The starting design was an 84-residue minibinder that sat against its target with two helices and a short strand between them. The target was a Paramecium protein containing a translation elongation factor IF5A C-terminal domain. Every structure described here was predicted, and every binding outcome was inferred from those predictions rather than measured.

Target sequence: MLYNLIPGKQSYLEKVQNVKQGDYLLFKDEPYKILKGQVKMSSHGICAYFKVEHAFSKQILEDKFHSNGYLEIPVIQFEEYNLVGINDDDFLSLLKSNGTIREDLKMPIYKELSNKIKMWFEDGKVIIVQIMKYLDKEEVFDARCDE

Starting binder sequence: GRRERIRRRVERLIDELQKFQEGWRDSEGFSFDWDNALEVLVELIGQLSPEDREELVDRLEGFLGDSEEGRDFIERLRERLRER

Backbone model:
């Protein structure tokens, strides 16, 4: 539902009862994935507690998103690129299907993912890198290899 | 009056609960704190007339009665209200 757009920002407000497991919310302008929720009643209304996971670091937070009304939801887009190089200072050379190369994004901060990418690259695998776009920013979100 | 304000508050809580139930019913990882809800509703509904209590509990049963947890909650709620 898009009727609560925040002017000039790539996000919108959504009622707590309308979010689902797997949706992203913004906290301090960073995307967090909703993993679990618990609903509790008070004499003044119903509140939801969430267990959330940072989209990139995978840090878990609980009970910090208690909300009686609205959550801020990012407008998210994903793009995929072929990994063609890992450069100095861990910048990636990413190739899009139209032949353009970008080199402005770094390896993910999540070590399990960055280690997989390094291992696949050293093994000569075909690697697809997935980028999340949110709030006019872009970060490496995930990757997979074709055996 | 006071009873009318309490009744409207209970009606809003019931409406809100129904929306969460409908939105989250089959969502994995989402749960509802039934013991907490029992305490809140007993306190509020217990301040209403016997006729209003029955009407509001019947309304809750209308959407909670489809599950064992919901039926158990309604039974517990009715028992607690009889003690008042």
């Amino acid at each position: 539902m898009l009727y609560n757009l925040i002017p000039g920002k790539q996000s919108y407000l959504e009622k707590v009862q309308n979010v689902k497991q797997g949706d992203y919310l913004l906290f301090k302008d960073e995307p967090y994935k909703i993993l679990k929720g618990q609903v509790k009643m008070s004499s003044h209304g119903i509140c939801a507690y969430f267990k959330v996971e940072h989209a990139f670091s995978k840090q878990i937070l609980e009970d910090k998103f208690h909300s009686n009304g609205y959550l801020e939801i990012p407008v998210i887009q994903f793009e995929e690129y072929n990994l063609v190089g890992i450069n100095d200072d861990d910048f990636l050379s990413l190739l899009k299907s139209n032949g353009t190369i970008r080199e402005d994004l770094k390896m993910p901060i999540y070590k399990e993912l960055s280690n997989k990418i390094k291992m696949w690259f050293e093994d000569g695998k075909v690697i697809i890198v997935q980028i999340m776009k949110y709030l006019d920013k872009e970060e490496v979100f995930d990757a997979r290899c074709d055996e | 009056g006071r009873r009318e304000r309490i009744r409207r508050r209970v009606e809003r809580l019931i409406d809100e609960l129904q929306k969460f139930q409908e939105g989250w019913r089959d969502s994995e990882g989402f749960s509802f704190d039934w013991d907490n809800a029992l305490e809140v509703l007993v306190e509020l509904i217990g301040q209403l007339s016997p006729e209003d209590r029955e009407e509001l509990v019947d309304r809750l049963e209308g959407f909670l009665g489809d599950s064992e947890e919901g039926r158990d909650f309604i039974e517990r709620l009715r028992e607690r209200l009889r003690e008042r």

The binder's strand and its flanking loops ran alongside a target strand, with binder G29, S31 and D33 forming backbone hydrogen bonds to the stretch from target G37 to V39. From the first helix, binder F20 and W24 lay on a largely nonpolar surface around target V39 and A48, while binder F30 reached from the strand toward target K20, Q21 and I34. Farther along, target M41 was surrounded by binder L13 from the first helix and A37, V40 and L41 from the second. Substitutions were made one at a time, and each candidate was compared with the current lead, initially the starting design.

The first candidate carried W24F. The binder's tryptophan had hydrogen-bonded to the backbone of target V19 and rested against G37, V39, A48 and F50. Predicted affinity following the substitution turned out unchanged. The phenylalanine, which has no side-chain donor, kept only target V39, while binder L17 gained contact with target M41 and binder D33 with target Q38. These gains may have offset the losses. The substitution was not carried forward.

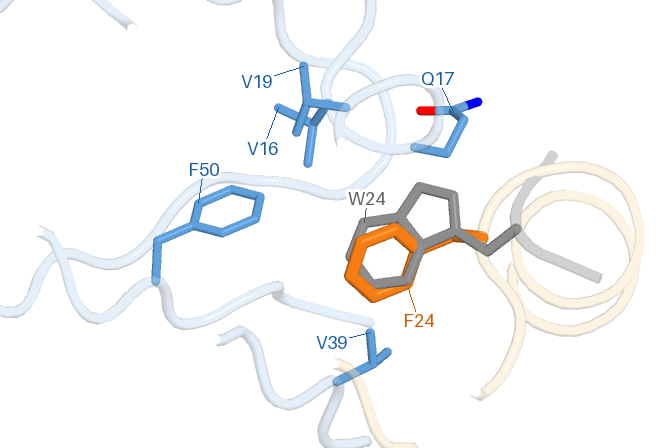
W24F near target V16, Q17, V19, V39 and F50, with the old binder laid onto the new pose, the old side chain in gray, the new one in orange and target residues in blue. Throughout, dashed lines are the polar contacts of just the one model drawn; some don't hold up in repeat predictions, and the text doesn't count them.

E28Q removed the charge from a binder loop residue that only grazed target Q21. This candidate was expected to bind as avidly as the current lead. The glutamine was just as marginal a neighbor of Q21, suggesting that the charge mattered little there, and E28 was retained.

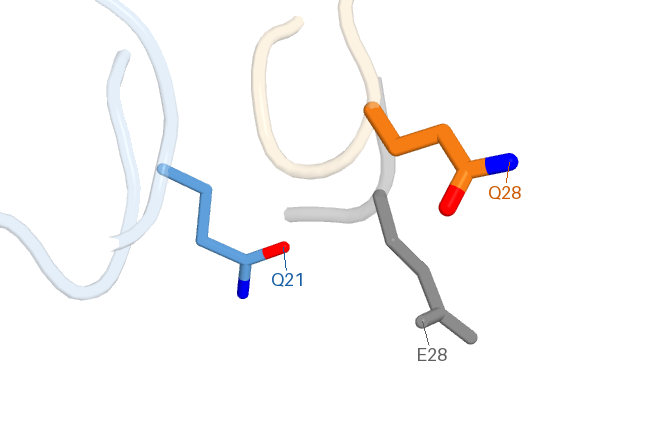
E28Q beside target Q21.

L17Q placed a polar amide in the binder's first helix, where leucine had touched target I46. With it introduced, the models showed steady binding. The glutamine lay against target M41 instead, and binder F30 picked up target V19. One contact had apparently been traded for another of similar worth, and the current lead stood.

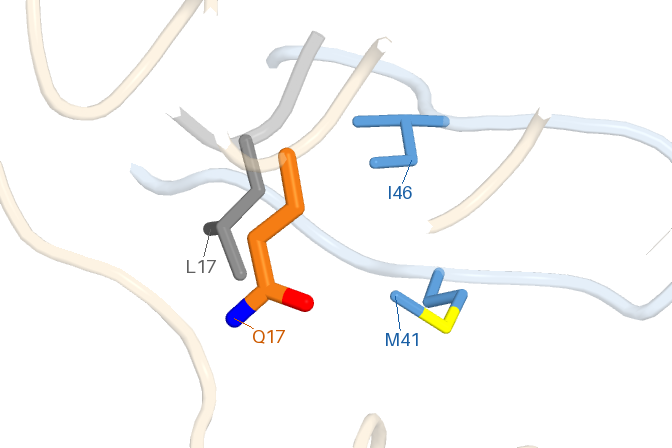
L17Q with target M41 and I46.

In the second helix, L44I altered the branching of a binder side chain that leaned on target S43. Its predicted effect on binding was null. Isoleucine met the same serine, and binder L17 gained contact with target M41. Either isomer seemed adequate against this target loop, and leucine remained.

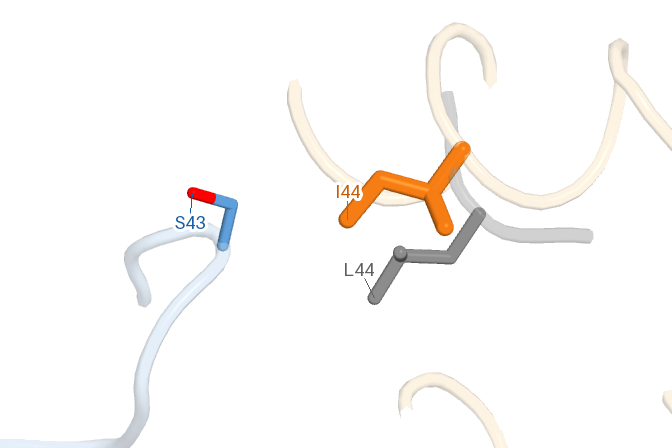
L44I next to target S43.

R9S shortened an arginine in the binder's first helix that had been in slight contact with target S43 and H44. Computed affinity after this substitution was unchanged. Serine had no consistent contact with the target, and binder W24 lost touch with target G37. The arginine had probably contributed little to the interface, but removing it brought no advantage, and the candidate was set aside.

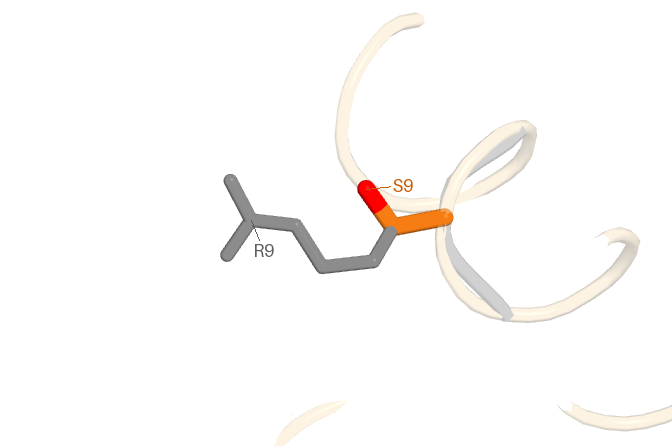
R9S, with the old binder laid onto the new pose and no target residue near enough to be drawn.

S27Q lengthened a residue in the loop leading into the binder's strand, where serine had scarcely reached target Q21. The binder with this substitution was predicted to bind more avidly than the current lead. The glutamine hydrogen-bonded to the backbone of target V19 and Q21 and lay along K20. Elsewhere, binder W24 gained a hydrogen bond to the backbone of target V16 and binder F30 met target V19, although binder L17 lost target I46. The likely explanation was reach: glutamine could bring its amide to backbone groups too distant for a serine hydroxyl. This candidate became the current lead.

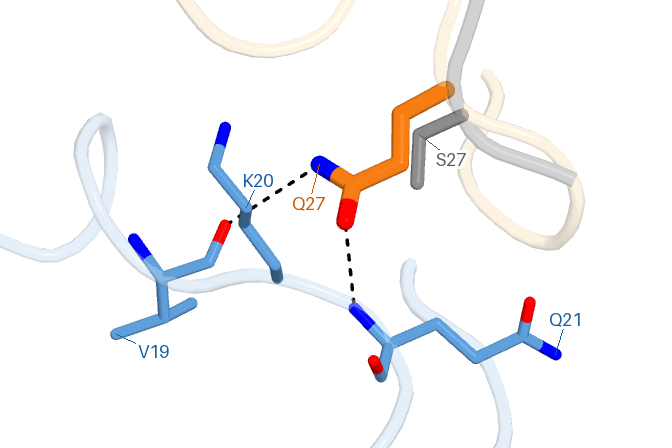
S27Q with target V19, K20 and Q21.

On that background, A37I enlarged an alanine in the binder's second helix that touched target M41. Introducing it gave tighter binding in the models. Isoleucine also contacted M41, while binder L17 regained target I46, binder D33 formed a salt bridge with target K40, and binder N36 settled against the same lysine. The larger hydrophobic side chain plausibly fitted more closely around the flexible methionine, though the neighboring contacts may have supplied part of the gain. The current lead now carried both S27Q and A37I.

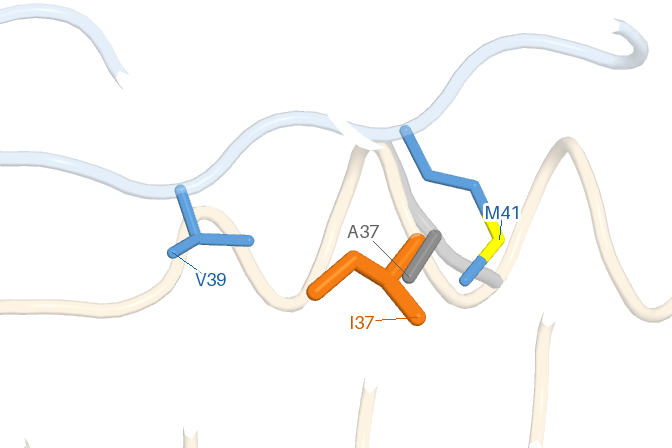
A37I with target V39 and M41.

F20M exchanged a ring for a flexible chain in the binder's first helix, where phenylalanine had contacted target V16, Q17, V39, I46 and A48. The computed effect on binding was neutral. Methionine kept target V16, Q17 and V39 but gave up I46 and A48. The contacts did not explain why that loss carried no apparent cost. F20 was retained.

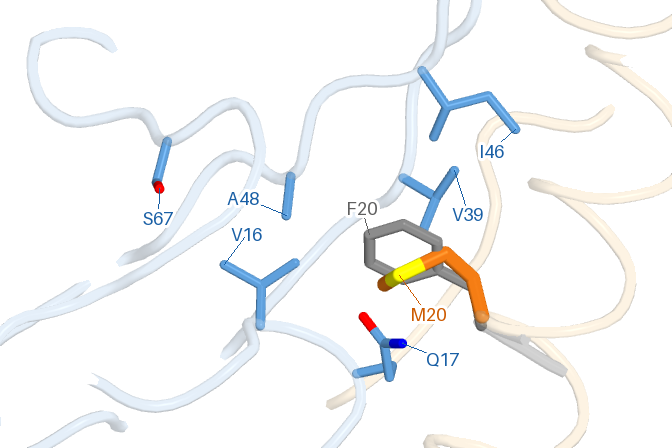
F20M among target V16, Q17, V39, I46 and A48.

L44I was then tried on the doubly substituted binder, whose leucine still rested on target S43. Modelled affinity turned out the same as that of the current lead. Isoleucine preserved the contact and added none, presumably because a side chain of equal size offered the small polar serine nothing new. It was not adopted.

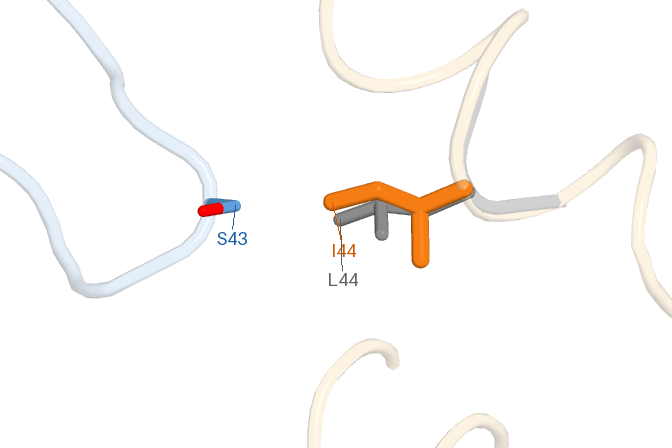
L44I and the neighboring target S43.

E28P put proline into the binder loop in place of the glutamate that skirted target Q21. The resulting binder was expected to hold the target as avidly as the current lead. Proline likewise made only glancing contact with Q21. The loop seemed to accept a more restricted backbone without profiting from it, and the current lead was kept.

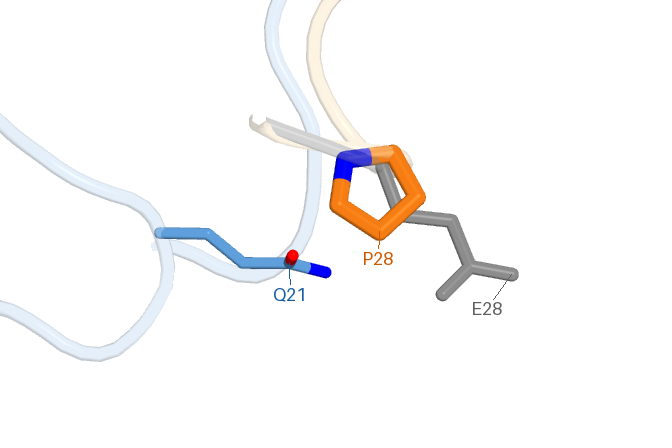
E28P near target Q21.

E28Y replaced the same glutamate, at the fringe of target Q21, with a large aromatic residue. When it was introduced, predicted binding held steady. Despite its size, tyrosine hardly engaged Q21, and it was not carried forward. The similar behavior of glutamate, glutamine, proline and tyrosine suggested that this binder position lay largely outside the interface.

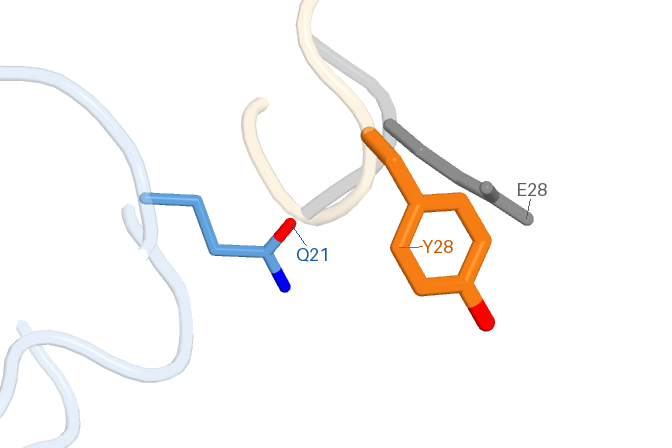
E28Y alongside target Q21.

F20Y added a hydroxyl to the binder ring that sat among target V16, Q17, V39, I46 and A48. Its modelled effect on binding was null. Tyrosine kept all of these partners but made no new hydrogen bond to the target. Together with F20M, this implied that the site accepted several bulky, mostly nonpolar side chains. Phenylalanine stayed in place.

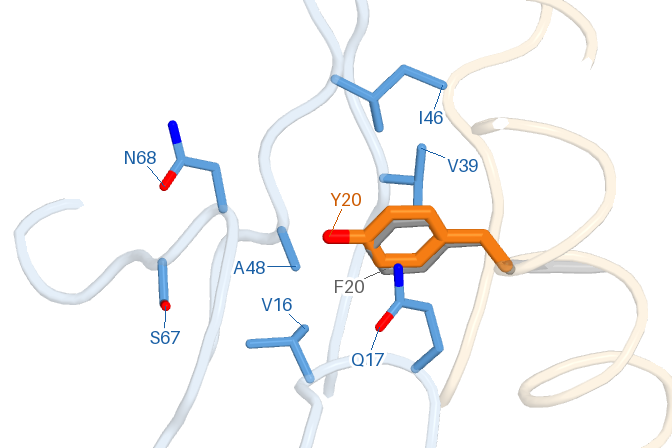
F20Y with target V16, Q17, V39, I46, A48, S67 and N68.

E16S shortened and neutralized a residue of the binder's first helix that lay against target I46. Predicted affinity following the change was unaltered. Serine still touched I46, so the contact probably needed neither the length nor the charge of glutamate. The current lead did not change.

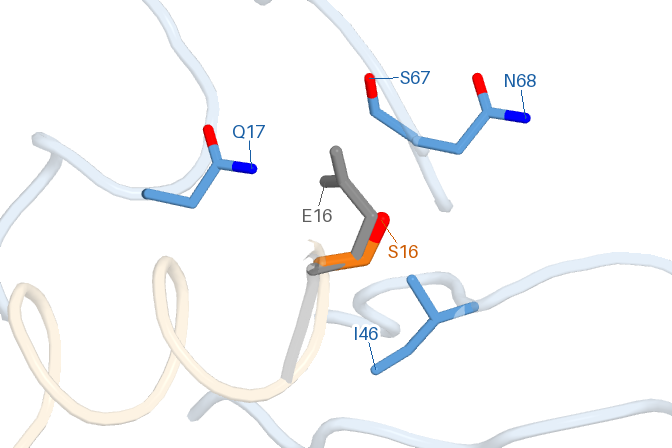
E16S near target Q17, I46, S67 and N68.

In the binder's strand, F32Y modified a phenylalanine that covered target V39. This candidate was predicted to bind no more and no less avidly than the current lead. Tyrosine covered the same valine, suggesting that the shared ring made the contact and the hydroxyl added little. F32 was kept.

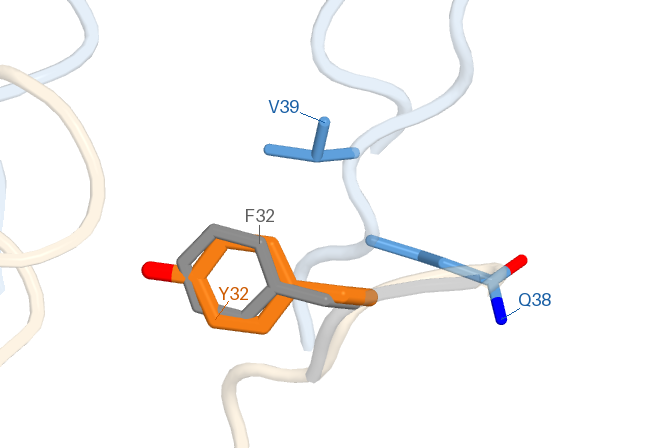
F32Y beside target Q38 and V39.

S31E put a longer, charged side chain on the adjacent binder residue, whose backbone was hydrogen-bonded to that of target G37 and V39. With glutamate introduced, the models showed steady binding. The backbone pairing persisted, and the new side chain both touched and hydrogen-bonded to target Q38. Such a bond may merely have replaced those that both groups could make with water. The substitution was left out.

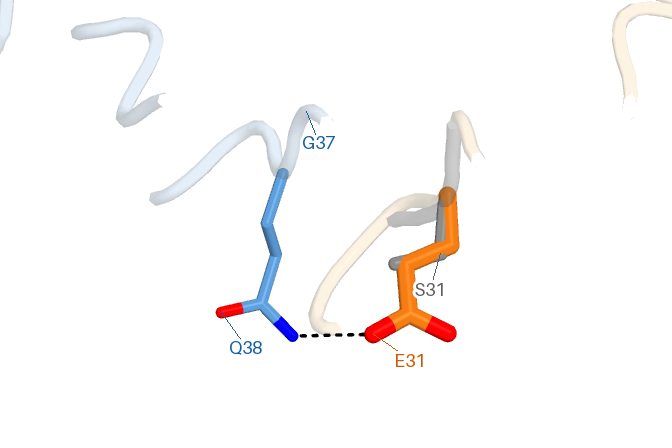
S31E with target G37 and Q38.

D33N neutralized the aspartate just beyond the binder's strand, which had contacted target Q38 and K40, paired with the backbone of V39 and formed the salt bridge to K40. The predicted effect on binding was neutral. Asparagine retained target Q38 and the backbone bond but lost K40 altogether. The salt bridge therefore appeared dispensable, which made closer packing around target M41 the more likely reason for the earlier gain from A37I. D33 was retained.

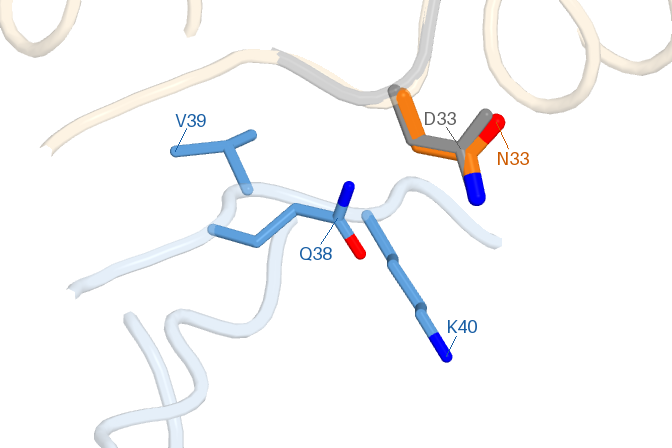
D33N with target Q38, V39 and K40.

The best design overall carried S27Q and A37I, and it was predicted to bind far better than the starting design, with a confidently modelled interface.

Final binder sequence: GRRERIRRRVERLIDELQKFQEGWRDQEGFSFDWDNILEVLVELIGQLSPEDREELVDRLEGFLGDSEEGRDFIERLRERLRER

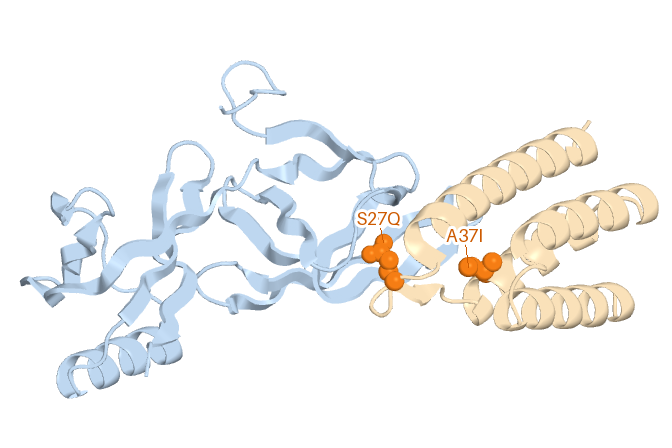
The whole final complex, with the target in pale blue, the binder in pale orange and the side chains changed by S27Q and A37I as orange spheres.

Taken together, the predictions favored a binder that paired its backbone with target G37 and V39 through positions 29, 31 and 33, and flanked that pairing with hydrophobic side chains. Bulky residues at binder positions 20, 24, 30 and 32 covered the surface around target V16, V19, I34, V39 and A48, with some latitude in identity at 20, 24 and 32. Around target M41, the predictions preferred isoleucine to alanine at binder position 37, alongside L13, V40 and L41, which were never varied. At binder position 27 they preferred glutamine, a polar side chain long enough to reach the backbone of the target loop from V19 to Q21.

No substitution was predicted to weaken binding, so the only choices disfavored were the original small residues at 27 and 37. The predictions did, however, give little reason to pursue near-equivalent swaps at established contacts, changes at the peripheral binder positions 9 and 28, or side-chain polar bonds to target Q38 and K40. They favored enlarging short side chains that already faced the target, with chemistry matched to what lay opposite: an amide for the loop backbone and a branched hydrocarbon for the methionine.